The target is a DUF3343 domain-containing protein from Eubacteriales Family XIII. Incertae Sedis.

Target sequence: MSRANLEDSFFAMVFSCTTDTIETERTMQKNFKTMIIPTPREISKSCGFAIRFSDVDEEALVQSARGLEVPHALYRLSAKDEGGMRTARLIEDVS

Starting minibinder: QSDLEEILKRFLESVKKQNGKDKEEIKEYFEEHKDFFAEKAGATDKTTLKLLAEAEAEIEAILA

Computed backbone of the complex, before any changes:
């Protein structure tokens, strides 16, 4: 049985500038299913857009992200609570 | 701003691929950021405000 409500979580990678976001999505989309989204409100720092990762193993994503040359932060967004809010858990912050 | 135009184009292409539920959440995030983008660009950056208005109109059309 699918865990539809428990599966309403995703990963978001954020950058300090728009150029880094664009270039990183181009790189990461070769190996991962990526999507450009406006930065979720639960994340406090961003250039306004983030990369959403779908259908990914967290450990695989983290290992791939460590190869990036640009500063970035990777978050996991939980499923929505009763108020429609997610919890953003910081996985890595690489400055 | 060629980078802003590029990221908005990539965003809009991504929205077209999403189902209705995901589109609605993405619209919510976009609406929350519109004031942020306008503030960052200053109220007088007409090019940025035009791009944001066009993105909003496209999202509404996709959700219709």

All structures and binding effects here are model predictions, so experiments might show something different.

## Round 1

What consequence would you predict for target engagement from E6M+E25K+Y29W?

Prediction: Probably much weaker engagement. In the starting binder, Glu6 forms a salt bridge with target Arg26, Glu25 pairs with target Arg86, and Tyr29 rests on target Pro38 and Pro40. The variant cannot be placed reliably. Lost charge pairing or the bulkier ring could be responsible, and the starting design remains the incumbent.

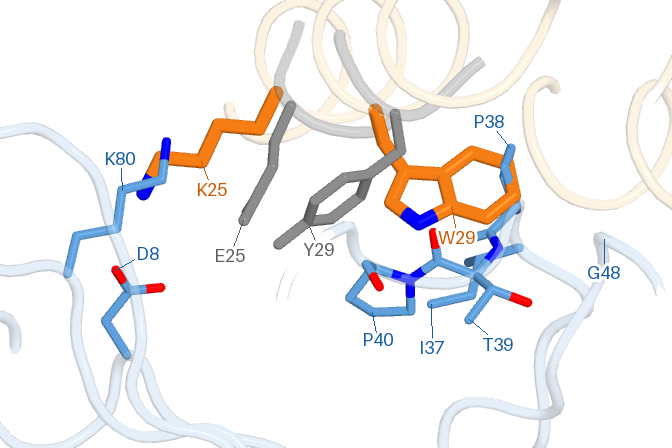
Y29W+E25K overlaid on the earlier pose near target Pro38, Pro40 and Lys80, with old side chains gray, new ones orange and target residues blue. Only one of the repeated predictions is pictured each time, with dashes for its possible hydrogen bonds; a bond that most other predictions lack is treated as absent in the text.

## Round 2

Does E25V improve this binder's affinity for the target?

Prediction: No, predicted affinity drops. Valine cannot reproduce the salt bridge from binder Glu25 to target Arg86, and no dependable pose emerges. Since this replacement stands alone, it suggests that an acid suits the basic patch around target Lys80 and Arg86.

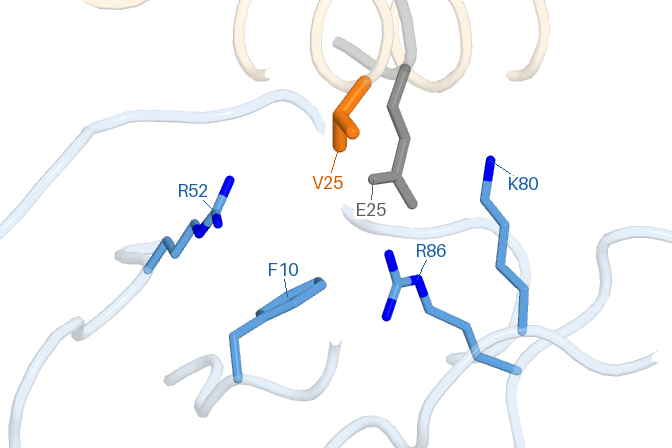
E25V overlaid on the earlier pose near target Arg52, Lys80 and Arg86.

## Round 3

Is binding lost with E6N+R10K+F30Y?

Prediction: Yes, modelled binding declines sharply. Binder Glu6 and Arg10 pair with target Arg26 and Glu25 respectively, while binder Phe30 lies against target Pro38. The replacements remove a charge, shorten a basic side chain and add a hydroxyl, but without a trustworthy pose the cause stays open.

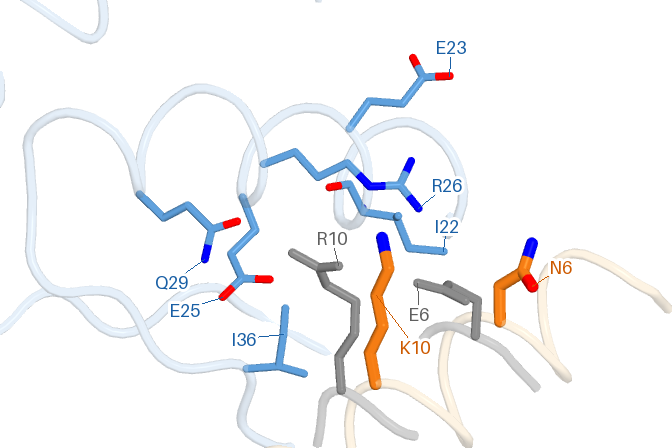
R10K+E6N overlaid on the earlier pose beside target Ile22, Glu25 and Arg26.

## Round 4

How would you expect Y29T to affect target engagement?

Prediction: Probably much stronger engagement. Binder Tyr29, in the second helix, lies on target Pro38 and Pro40, whereas Thr29 meets Met35 and Ile37 on a target strand. The pose shifts: binder Phe11 trades target Ile36 for Met35, and binder Leu4 takes over from Leu8 against target Phe49. The smaller side chain may let the helix settle more comfortably along the strand. This variant becomes the incumbent.

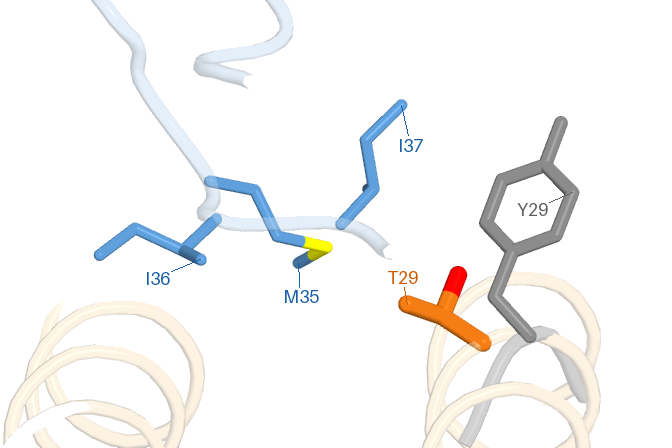
Y29T beside target Met35, Ile36 and Ile37, with the old binder overlaid on the new pose.

## Round 5

Can you tell whether E6I+E32D+H33F+I59L improves affinity?

Prediction: Yes, computed affinity improves. Binder Phe33 gives up histidine's hydrogen bond to the target Ile36 backbone but still covers target Ile37, Pro38 and Phe49, a nonpolar patch that plausibly prefers the greasier ring. Binder Ile6 keeps target Ile22 while losing the bridge to Arg26. Binder Asp32 stays on target Pro38, and binder position 59 remains off the interface. Credit cannot be divided, and all four replacements carry forward.

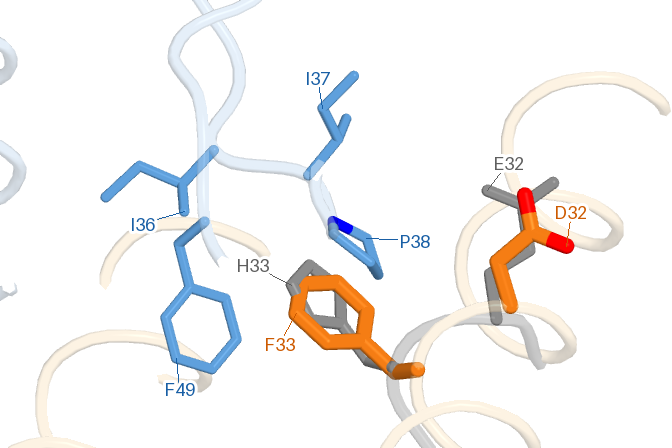
H33F+E32D with target Ile36, Ile37, Pro38 and Phe49.

## Round 6

Does binding suffer with S14M+F33L+E39W?

Prediction: Yes, predicted binding falls steeply. Methionine lacks the hydroxyl of binder Ser14, which hydrogen-bonds to the target Thr34 backbone, and leucine offers the nonpolar patch less surface than binder Phe33. Binder Glu39 has no lasting contact to lose. The variant's placement is uncertain, so these explanations are tentative.

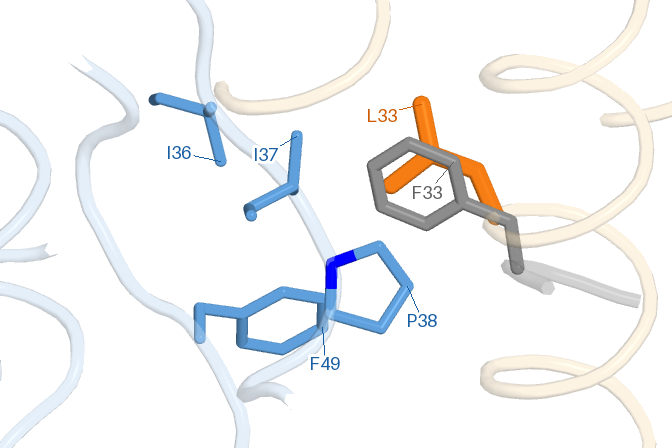
F33L with target Ile36, Ile37, Pro38 and Phe49.

## Round 7

What is T47A likely to do to target engagement?

Prediction: Probably no real change in engagement. Binder position 47 sits in the third helix, where neither threonine nor alanine holds a target contact. The incumbent keeps Thr47.

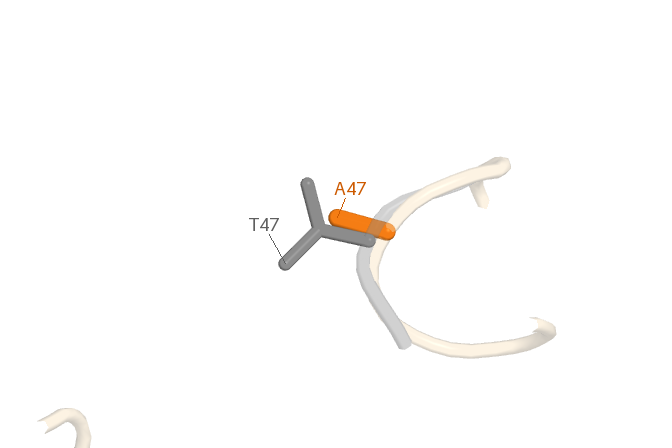
T47A, with no target residue near enough to draw.

## Round 8

Would D3L+R10A+D22M raise affinity for the target?

Prediction: No, expected affinity drops substantially. Binder Ala10 touches target Ile22 but cannot replace arginine's salt bridge to target Glu25. Binder Leu3 loses the hold that aspartate has on target Thr18 and Ile22, and Met22, in the binder's loop, only grazes target Arg52 and Ser54. A looser grip on the target helix is a plausible cause.

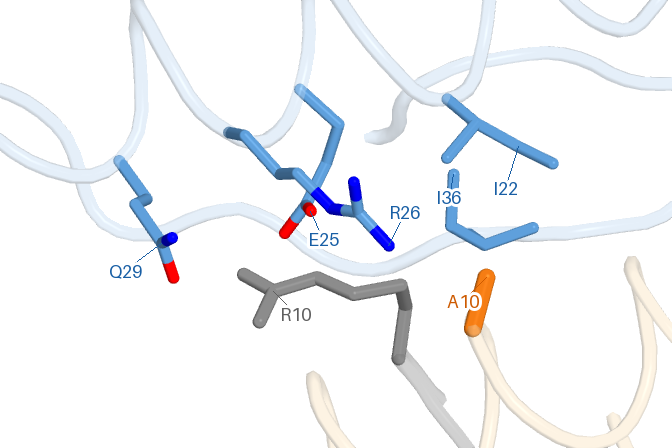
R10A with target Ile22, Glu25, Arg26 and Ile36.

## Round 9

Is binding lost with T29V+D32N+F33R?

Prediction: Yes, computed binding declines greatly. The pose shifts, and binder Arg33 leaves the patch that phenylalanine covers, merely brushing target Thr39 and Gly48. Binder Val29 meets target Pro38 instead of Ile37, while binder Asn32 slips off that proline. A charged side chain probably suits the patch poorly, though it is not tested alone.

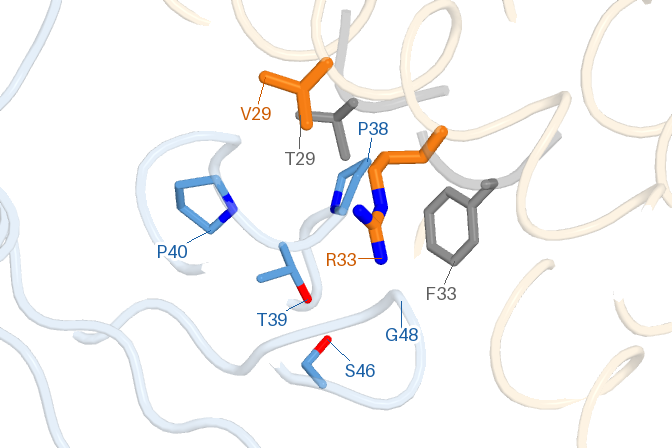
F33R+T29V near target Pro38, Thr39 and Gly48, with the old binder overlaid on the new pose.

## Round 10

What would you predict for engagement after F11N+D22P+F36L?

Prediction: Probably far weaker engagement. Binder Asn11 retains phenylalanine's contact with target Met35 and adds a hydrogen bond to the target Ile36 backbone. Binder Leu36 exchanges target Gly48 for Pro38 while keeping Phe49, and binder Pro22, like aspartate, has no steady partner. These contacts do not explain the loss. Reduced nonpolar surface or a stiffened loop might.

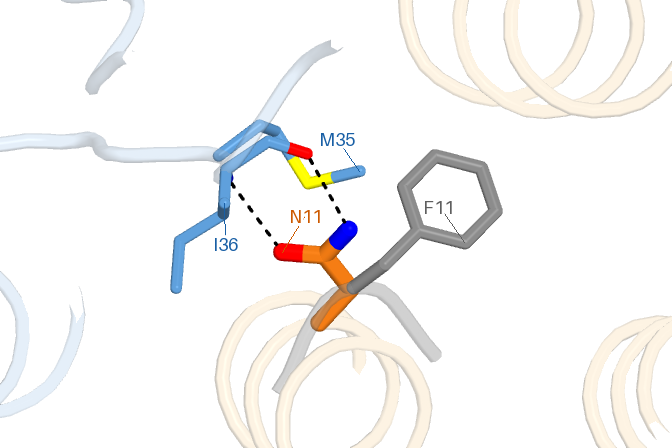
F11N with target Met35 and Ile36.

## Round 11

Does F11Y give the binder higher affinity?

Prediction: No, modelled affinity drops. Either ring at binder position 11 rests on target Met35, so the contacts reveal no cause. One possibility is that tyrosine's hydroxyl is costly to bury in nonpolar surroundings.

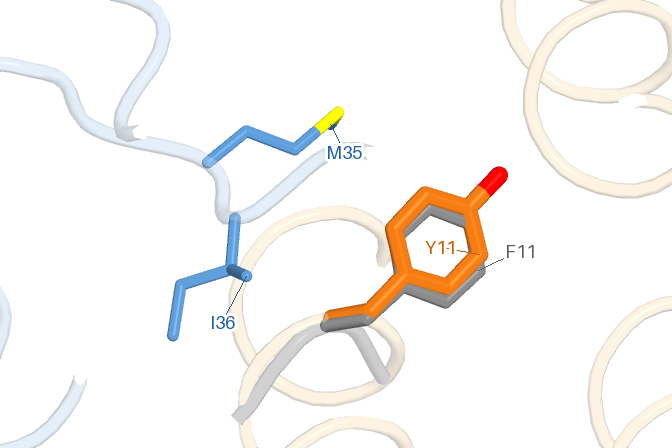
F11Y with target Met35 and Ile36.

## Round 12

Does K17F+F33R+E39T cost any binding?

Prediction: Yes, predicted binding declines markedly. Binder Arg33 hydrogen-bonds to the backbone of target Thr39, Pro40 and Ile43, but abandons the nonpolar patch as the pose shifts again. Binder Phe17 loses lysine's hydrogen bond to target Gln29, and binder position 39 stays out of contact. The new polar bonds apparently cannot repay the losses.

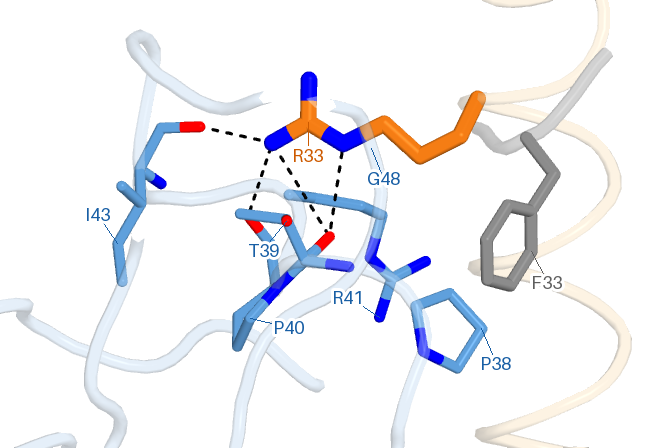
F33R near target Thr39, Pro40 and Ile43, with the old binder overlaid on the new pose.

## Round 13

How should engagement respond to F11S+D32T+F33I+E39Y?

Prediction: Probably much weaker engagement. The incumbent sets Phe11 on target Met35, and both Asp32 and Phe33 on target Pro38. The variant has no convincing pose to inspect, but removing both rings may strip away too much packing along the target strand.

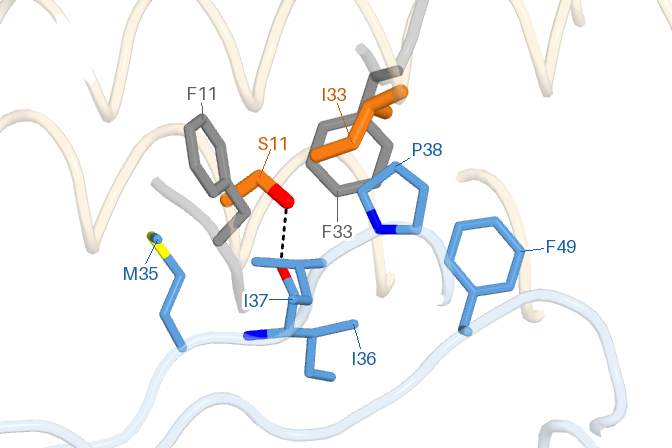
F33I+F11S with target Met35, Ile37, Pro38 and Phe49.

## Round 14

Can you say whether E25A+D32F+E39R improves affinity?

Prediction: No, computed affinity drops heavily. In the incumbent, Glu25 now forms its salt bridge with target Arg52, and alanine forfeits it. Binder Phe32 stays on target Pro38 as aspartate does, and binder Arg39 finds no stable partner. The missing acid is a reasonable suspect, consistent with Round 2.

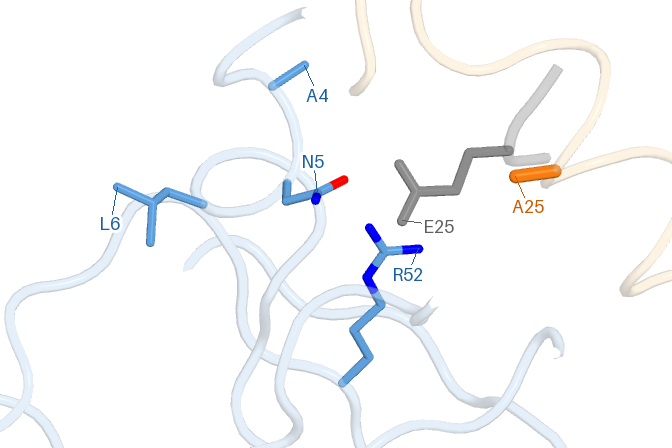
E25A with target Arg52, Ala4, Asn5 and Leu6.

## Round 15

Is binding lost with K17Y+Q18S+F33W?

Prediction: Yes, a large decline in binding is expected. Binder Trp33 still covers the nonpolar patch and adds a hydrogen bond to the target Ile36 backbone. However, binder Tyr17 leans on target Gln29 without lysine's hydrogen bond, binder Ser18 loses glutamine's faint touch on target Met35, and binder Ser14 releases target Thr34 and Met35. Losses along the first helix may outweigh anything tryptophan adds.

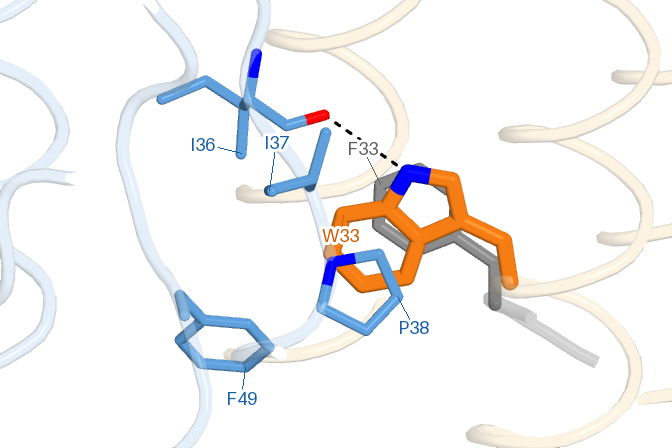
F33W with target Ile36, Ile37, Pro38 and Phe49.

## Round 16

What effect on engagement would you expect from K17R+D22E+F36L?

Prediction: Probably stronger engagement. Binder Glu22 forms a salt bridge with target Arg52 that the shorter aspartate does not, perhaps thanks to its extra reach. Binder Leu36 sits on target Pro38 and Phe49 instead of Gly48 and Phe49, and binder Lys40 gains a hydrogen bond to the target Cys47 backbone. Binder Arg17 loses lysine's bond to target Gln29 and only skims the surface. No replacement is isolated, and all three enter the incumbent.

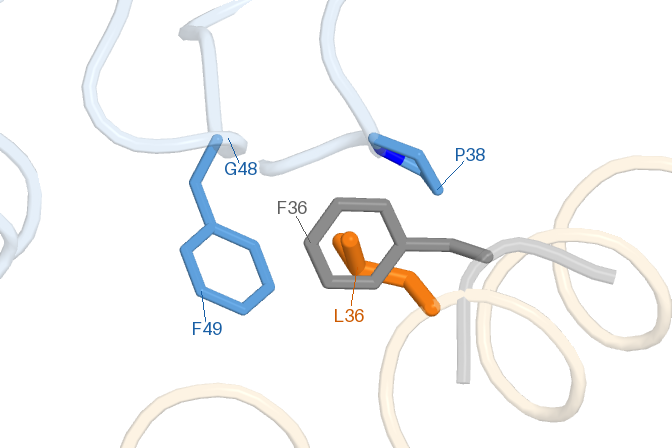
F36L with target Pro38, Gly48 and Phe49.

## Round 17

Would affinity improve with L49Q?

Prediction: No, predicted affinity is about steady. Binder position 49 lies in the third helix and makes no persistent target contact as leucine or glutamine, which likely explains the indifference. The incumbent stands.

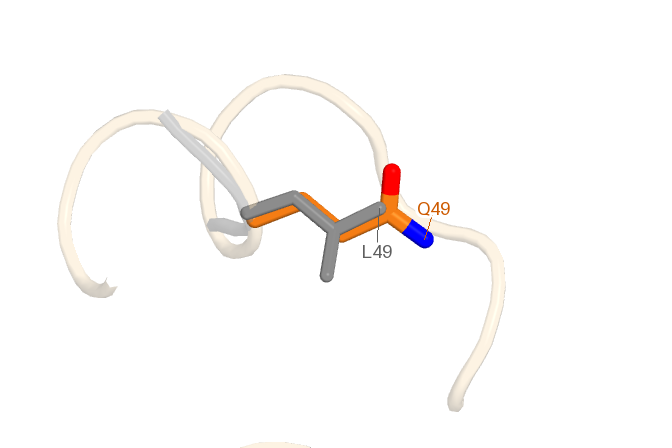
L49Q, with no target residue close enough to show.

## Round 18

Does binding decline with D3P+Q18A+A41F+L63F?

Prediction: No, modelled binding is roughly preserved. Binder Pro3 touches target Thr18 and Ile22 more lightly than aspartate, and binder Ala18 loses glutamine's contacts with target Lys33 and Met35. Binder positions 41 and 63 remain off the interface. New salt bridges from binder Glu22 to target Lys33 and from binder Glu25 to target Arg86 may compensate. The replacements are not kept.

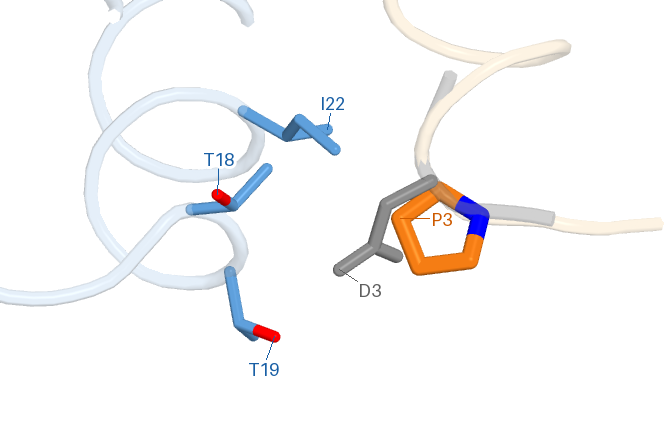
D3P with target Thr18, Thr19 and Ile22.

## What the target wants

The best design comes from Round 16. It carries E6I+K17R+D22E+Y29T+E32D+H33F+F36L+I59L and is predicted to bind far better than the start, with a confidently modelled interface.

Final sequence: QSDLEIILKRFLESVKRQNGKEKEEIKETFEDFKDLFAEKAGATDKTTLKLLAEAEAELEAILA

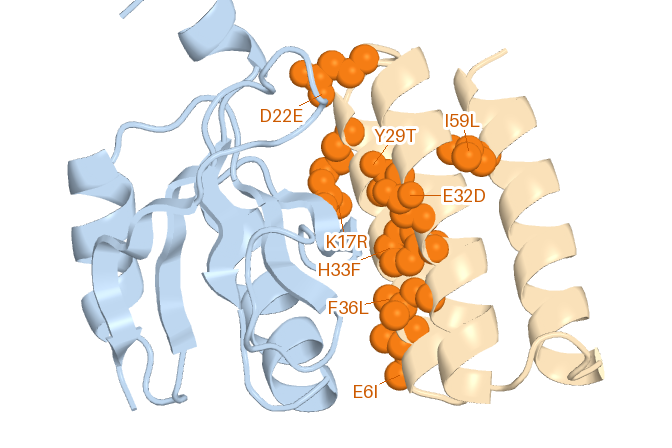
The final complex, with the target pale blue, the binder pale orange and side chains that differ from the start as orange spheres.

The predictions favor close nonpolar packing over the target strand from Met35 to Pro38 and the neighboring Phe49. On the binder, that means phenylalanine at positions 11 and 33, support from Leu36 and Phe37, and a compact threonine at 29, the only replacement that brings a gain when tested alone. Leu36 appears in both a gain and a loss, so its own value is uncertain. The binder's Ile6 and Ile7 extend the packing onto Ile22 in the target helix.

Around this core, the predictions favor complementary charges: acids at binder positions 22 and 25 facing target Arg52, and binder Arg10 facing target Glu25. The single replacements at binder positions 47 and 49, away from the target, make little difference.

The clearest things to avoid are removing the binder's acid at 25 and adding a hydroxyl to its Phe11. Variants that replace binder Arg10, or swap binder Phe33 for an aliphatic, charged or larger side chain, also fare much worse in the predictions, though always alongside other replacements. Extra backbone hydrogen bonds do not rescue the variants that gain them at binder position 11 or 33, so the predictions favor keeping the packing and charge pairs intact.